# A minibinder against proline--tRNA ligase

A leucine on a β-strand of the target sat at the center of this site, where a strand and a helix of the starting binder converged. The target was proline--tRNA ligase from Bacillota, the enzyme that attaches proline to its tRNA, and the binder was a 64-residue miniprotein. All structures and outcomes here were computed predictions, not laboratory measurements.

Target sequence: MKGVPVRLEVGPKDIENNQVVLARRDTGEKKIVSMDNLEAEVASLIADIQRNLLDKAANRRDEKTYSATDMETFEKELNETPGFVKAMWCGDRACEDAIKEKTGATSRCIPFEQEHISDICVCCGKKAKHMVYWGRAY

Starting binder: GLVFNPYRISPHLLYVEVYLRLDMDVPADDPSNLVFIGRFYVRISNLRRLVRRVRMYVRRYLNQ

This is the structural model for those sequences.
């Protein structure tokens, strides 16, 4: 799994002011929330982040869906869309690094609901573990 | 200050890593500025209690 989706920041006086700052990794946005609502806010934010990442990965319902089973197709499709390309990944950092070096794309979302598009990693051809939405970052 | 990094491991359960933030002027996600305090498994409904308990511990025993 990649990164921490939500971060709670508690400054020196935040508890006394009955507040916490929530930061979301997917958008970089922060908000101040009441301690009284902390559990609900965190649960909602985690669900929102997953939905937002899946929506970005899908490029909306009425747009063409891109997927690739090899690096040539993968790179070609990245050039055709401002959105994401679906491709299988073996889980090895080396392949993630190689994809970034060759195409500029990074893993953007490993969805909880997995789709099987190939038995093999798009990069190395070994057994795939995850379907991943790949995209170029700014 | 304190940083809590929750990971949802089931519908009702969080795994939470907790860090002490050394310099408040450094961004909260800079690992060079974070000192690991501990890790906890907590029900989501108890997250507020965890935050308060860690803050009290850090204030009382670590003078932070």
């Amino acid at each position: 799994m990649k990164g921490v989706p939500v971060r709670l920041e508690v400054g020196p006086k935040d508890i006394e002011n009955n507040q916490v700052v929530l930061a979301r990794r997917d958008t970089g946005e922060k908000k101040i929330v009441s301690m009284d609502n902390l559990e609900a806010e965190v649960a909602s934010l985690i669900a929102d982040i997953q939905r937002n990442l899946l929506d970005k990965a899908a490029n909306r319902r009425d747009e063409k869906t891109y997927s690739a089973t090899d690096m040539e197709t993968f790179e070609k499709e990245l050039n055709e869309t401002p959105g994401f390309v679906k491709a299988m990944w073996c889980g090895d950092r080396a392949c993630e690094d190689a994809i970034k070096e060759k195409t500029g794309a990074t893993s953007r979302c490993i969805p909880f609901e997995q789709e099987h598009i190939s038995d093999i990693c798009v990069c190395c051809g070994k057994k795939a573990k995850h379907m991943v939405y790949w995209g170029r970052a700014y | 200050g304190l940083v809590f990094n929750p990971y949802r491991i089931s519908p009702h359960l969080l795994y939470v890593e907790v860090y002490l933030r050394l310099d408040m002027d450094v961004p909260a996600d800079d690992p060079s500025n974070l000192v690991f305090i501990g890790r906890f498994y907590v029900r989501i409904s108890n997250l507020r209690r965890l935050v308060r308990r860690v803050r009290m511990y850090v204030r009382r025993y670590l003078n932070q």

The binder's first strand paired with the target's strand through backbone hydrogen bonds to target Leu8 and Val10. Its helix lay against target Ile15, Met35, Leu38 and Val42. Each variant was made from the best design so far and compared with it.

## The helix and the neighboring sheet

Val58Ile enlarged a binder helix residue that had no steady contact with the target. In silico, affinity declined relative to the starting design, and valine stayed. The variant could not be placed on the target with confidence, so contacts offered no explanation.

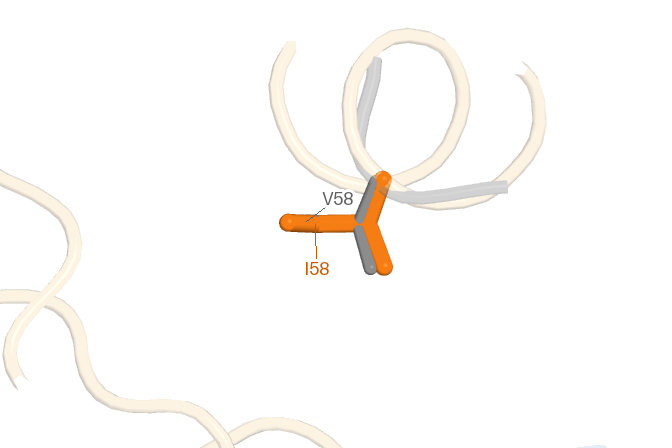
Val58Ile overlaid on the earlier pose, with the old side chain gray and the new one orange; target residues, blue in other close-ups, were too distant to draw. Throughout, dashed lines are the polar contacts of just the one model drawn; the text goes by what most predictions agree on, which may be fewer bonds.

Arg48Gln replaced a helix arginine that touched target Met35, hydrogen-bonded to the Asp36 backbone and formed a salt bridge with Glu39. The swap was predicted to make binding no different and was not kept. Glutamine lost the salt bridge but hydrogen-bonded to the target's Met35 backbone, while binder Arg52 bonded to target Asn18. These gains may have offset the losses.

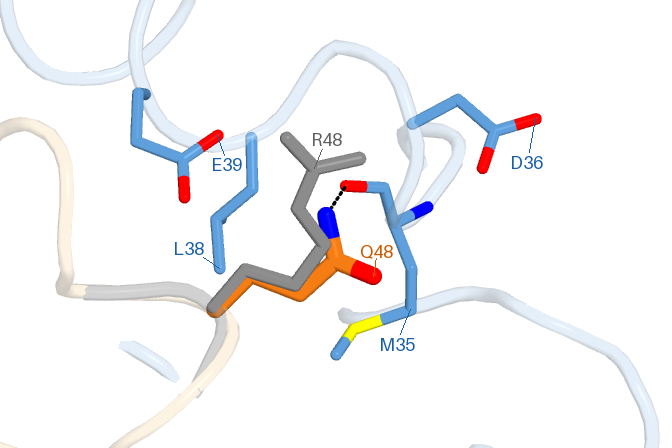
Arg48Gln beside target Met35, Asp36, Leu38 and Glu39.

Leu14Tyr changed a second-strand residue that only grazed target Ile46. The modelled variant seemed to bind about as strongly as the starting design, so leucine remained. The larger ring rested against Ile46, but binder Pro6 lost touch with target Val6, perhaps an even trade.

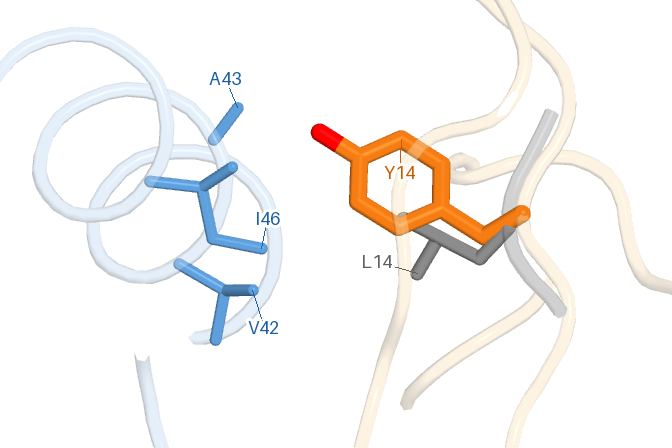
Leu14Tyr with target Val42, Ala43 and Ile46.

Phe4Leu removed a first-strand ring that lay against target Leu8 and Val10. This swap tended to leave predicted binding alone and was set aside. Leucine gave up Val10 but kept both the packing and the backbone hydrogen bond with Leu8, suggesting that the ring itself was dispensable.

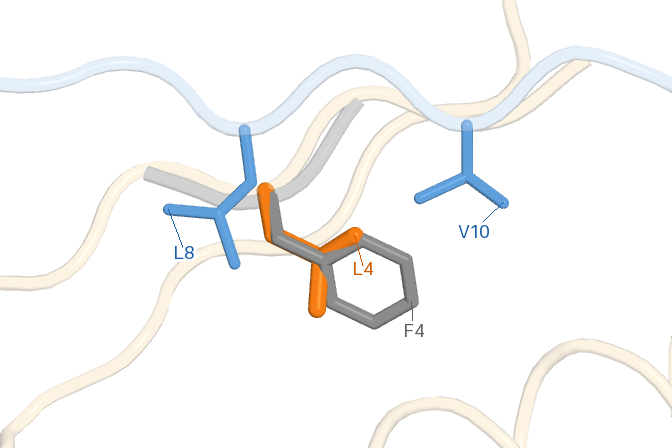
Phe4Leu with target Leu8 and Val10.

Arg55Ala shortened a helix residue that hydrogen-bonded to the backbone of target Pro12 and touched Ile15. Computed affinity improved, making this the best design so far. Alanine still met Ile15, and binder Val51 now reached target Val10. In this pose, accommodating the long arginine may have cost more than its hydrogen bond returned.

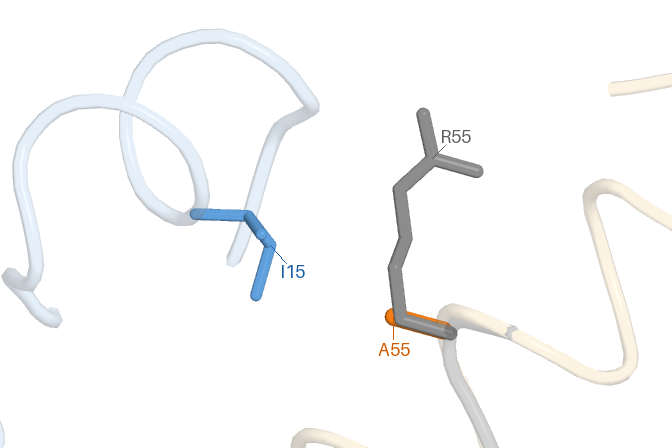
Arg55Ala next to target Ile15.

## The paired strands and their surroundings

Pro6Leu altered a first-strand residue nestled against target Val6 and Leu8. The swap was predicted to tighten binding and was carried forward. Leucine kept those contacts, reached target Val42 and formed a backbone hydrogen bond with Val6, while binder Arg21 gained a salt bridge to target Glu9. Proline has no backbone amide hydrogen to donate, so replacing it probably let the strand pairing extend.

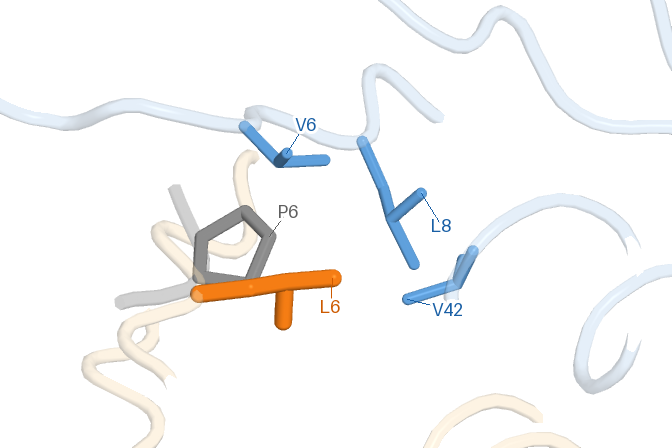
Pro6Leu among target Val6, Leu8 and Val42.

Arg8Ile + Leu13Glu changed a first-strand arginine lying on target Ile46 and Phe112, along with a second-strand leucine that made no lasting target contact. The modelled variant seemed to bind more strongly, and both swaps were kept. Isoleucine touched the same target residues, and glutamate found no steady partner. An uncharged side chain may have suited that hydrophobic patch better, but neither swap was tested alone, so neither could take the credit.

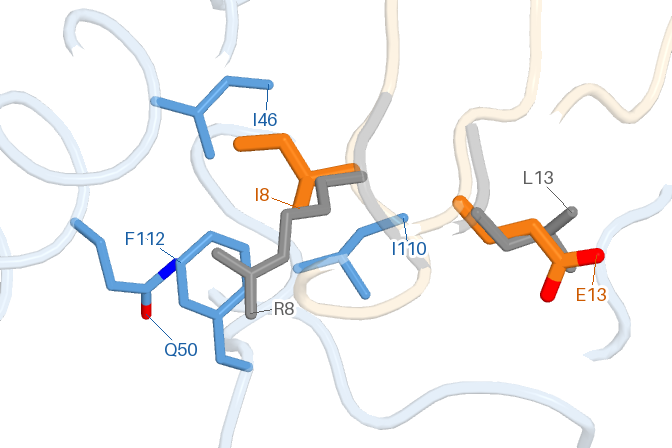
Arg8Ile + Leu13Glu with target Ile46, Gln50, Ile110 and Phe112.

Met24Glu put a charge on a binder loop residue that leaned on target Pro12. It tended to leave computed binding unchanged and was not adopted. Glutamate also leaned on Pro12, so the carbon portion of either side chain may have been enough.

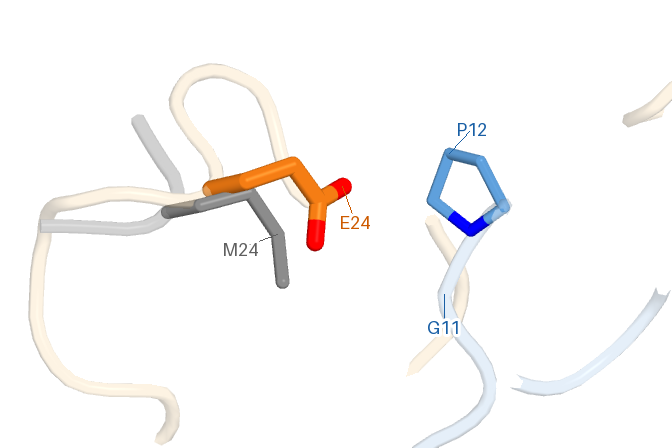
Met24Glu near target Gly11 and Pro12.

Arg39Ile replaced a third-strand arginine that sat near the like charge of target Arg93. In silico, affinity fell below that of the best design so far, and arginine stayed. Isoleucine made no steady target contact, and binder Tyr19 lost its hydrogen bond to Arg93. Removing a repulsion might have been expected to help, and the lost bond was at most a partial explanation, since it also vanished with Met24Glu.

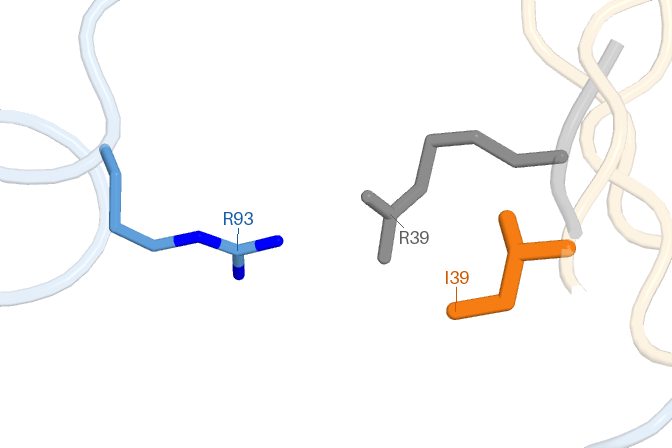
Arg39Ile with target Arg93.

Leu6Pro + Phe36Glu changed the leucine that paired with target Val6 and touched Leu8 and Val42, plus a third-strand ring that brushed target Arg93. Together they were predicted to make binding far weaker, and both were discarded. Proline lost the backbone hydrogen bond and the Val42 contact, glutamate found no steady partner, and binder Arg21 lost its salt bridge. Shortened strand pairing probably contributed, given the Pro6Leu result, though the share due to Phe36Glu remained unknown.

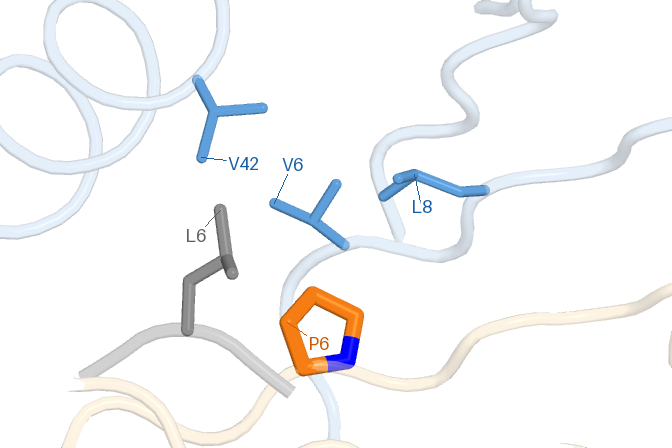
Leu6Pro with target Val6, Leu8 and Val42.

Leu2Phe enlarged a first-strand residue whose backbone hydrogen-bonded to target Val10. The modelled variant seemed to bind less strongly, so leucine was retained. Phenylalanine made the same backbone bond, and the contacts did not explain the decline.

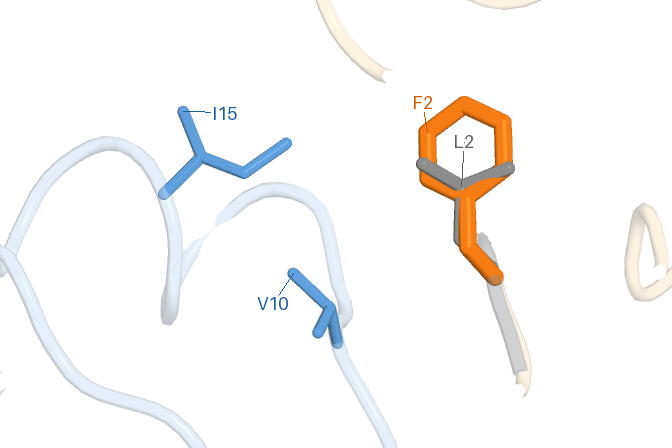
Leu2Phe beside target Val10 and Ile15.

Ile9Leu moved the branch point of a first-strand side chain that rested on target His130. It tended to leave predicted binding where it was, and isoleucine stayed. Leucine only skimmed His130, while binder Ile44 gained contact with target Ile46. The histidine contact may have mattered little, or its weakening may have been compensated.

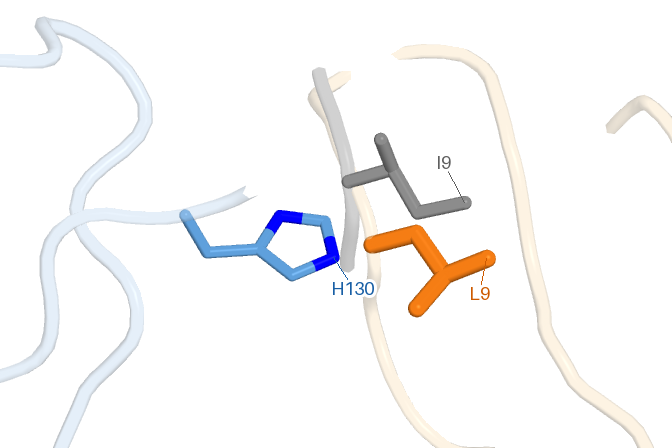
Ile9Leu next to target His130.

## The target's helices and the rim of the site

Ala55Arg returned arginine to the helix position where alanine touched target Ile15. In silico, affinity improved, and this became the best design so far. The pose shifted, and arginine now lay along target Met35 and formed a salt bridge with Asp36. Binder Ile8 reached target Ile49, while binder Leu14 and Ile44 settled on target Ile46. The strand swaps adopted since Arg55Ala may have opened a pose in which arginine had an acidic partner, which would explain why opposite swaps were each favored in turn.

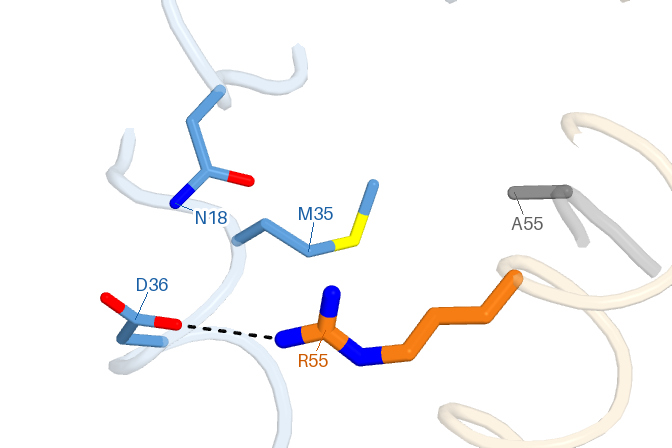
Ala55Arg with target Asn18, Met35 and Asp36.

Leu14Glu + Ala28Val altered the leucine on target Ile46 and a loop alanine that touched target Arg7 and Glu9. The pair was predicted to weaken binding greatly and was dropped. In a shifted pose, glutamate had no steady target contact, valine met only Arg7, and binder Ile8 left target Ile49. A charge facing a hydrophobic patch, extra bulk in the loop, or both could have been responsible.

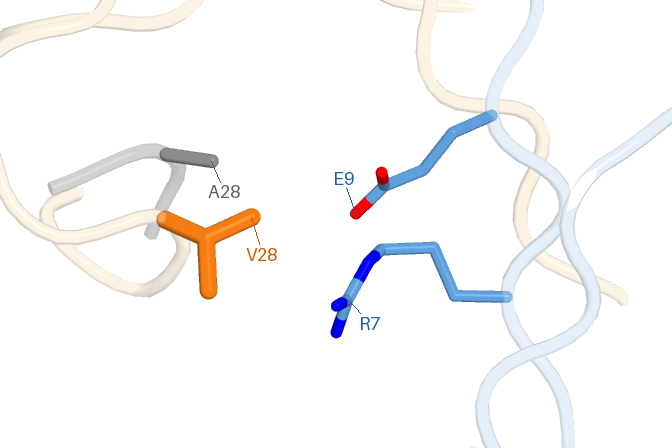
Ala28Val beside target Arg7 and Glu9.

Leu2Arg placed a charge on the residue that paired with the backbone of target Val10. The modelled variant seemed to bind less strongly and was not kept. The backbone bond survived, but binder Phe4 lost target Val10, and binder Arg21 lost its salt bridge to target Glu9. Since phenylalanine also fared worse here, the position may have preferred leucine's smaller aliphatic shape.

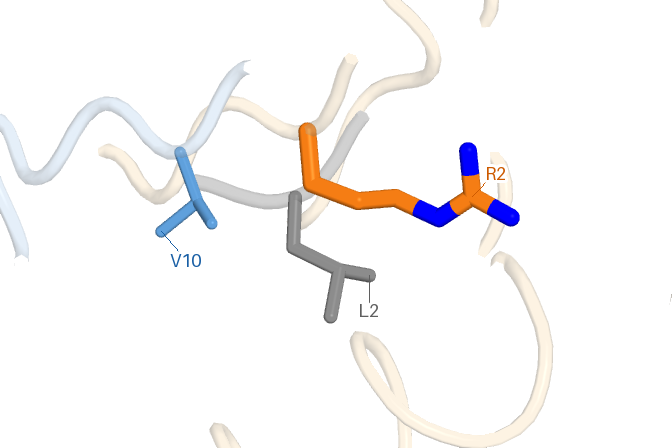
Leu2Arg with target Val10.

Arg55Tyr replaced the arginine that lay on target Met35 and paired with Asp36. It tended to worsen predicted binding, so arginine remained. The pose shifted, with tyrosine touching target Ile15 and hydrogen-bonding to the Pro12 backbone, much as the starting arginine had. Binder Leu14 and Leu50 lost target Ile46 and Val42, respectively. Across the swaps at position 55, a long side chain seemed useful when it reached Asp36 and costly when it pointed toward Pro12.

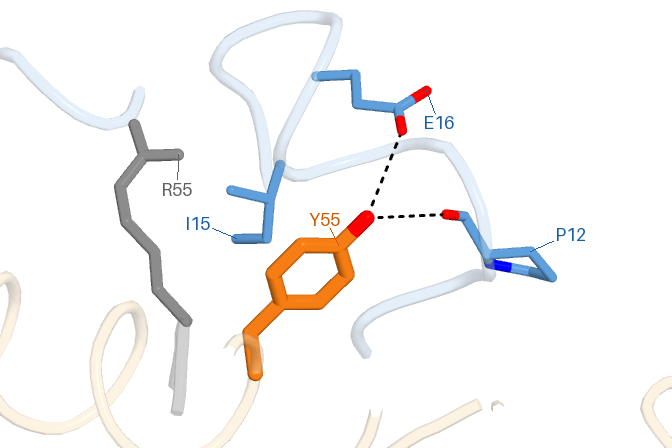
Arg55Tyr with target Pro12, Ile15 and Glu16.

## The whole interface

The best design overall came from the Ala55Arg step and differed from the start by Pro6Leu + Arg8Ile + Leu13Glu, position 55 having returned to arginine. It was predicted to bind far more strongly than the starting design, with a confidently modelled interface.

Final binder: GLVFNLYIISPHELYVEVYLRLDMDVPADDPSNLVFIGRFYVRISNLRRLVRRVRMYVRRYLNQ

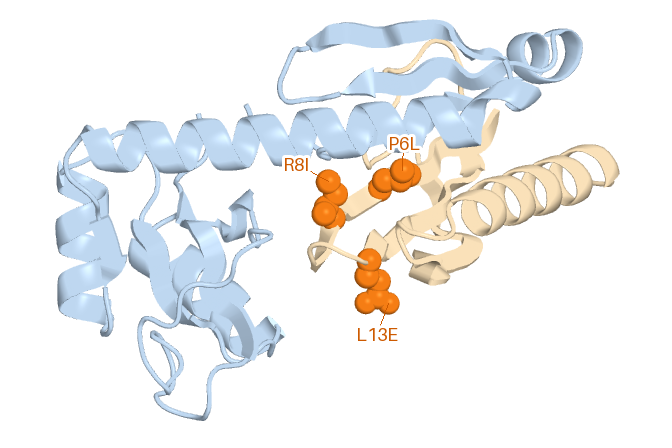
The final complex, with the target pale blue, the binder pale orange and the side chains that differ from the start shown as orange spheres.

The predictions favored a binder whose positions 2, 4 and 6 paired backbone to backbone with target Val10, Leu8 and Val6. Position 2 did best with leucine, position 4 accepted phenylalanine or leucine, and position 6 preferred leucine, which offered both an amide hydrogen and a hydrophobic side chain. Beside this pairing, nonpolar residues at binder positions 8, 14, 44, 47 and 50 covered the target helix bearing Val42, Ile46 and Ile49, while binder Val58 met target Ile15. Binder Arg21 and Arg55 supplied positive partners for target Glu9 and Asp36, although Arg55 was favored only in the pose that allowed its salt bridge.

The predictions disfavored proline at binder position 6, phenylalanine or arginine at 2, isoleucine at 39 or 58, tyrosine at 55, and glutamate at 14 combined with valine at 28. Overall, they favored an unbroken strand pairing, flanked by hydrophobic packing and by arginines within reach of the target's acidic residues.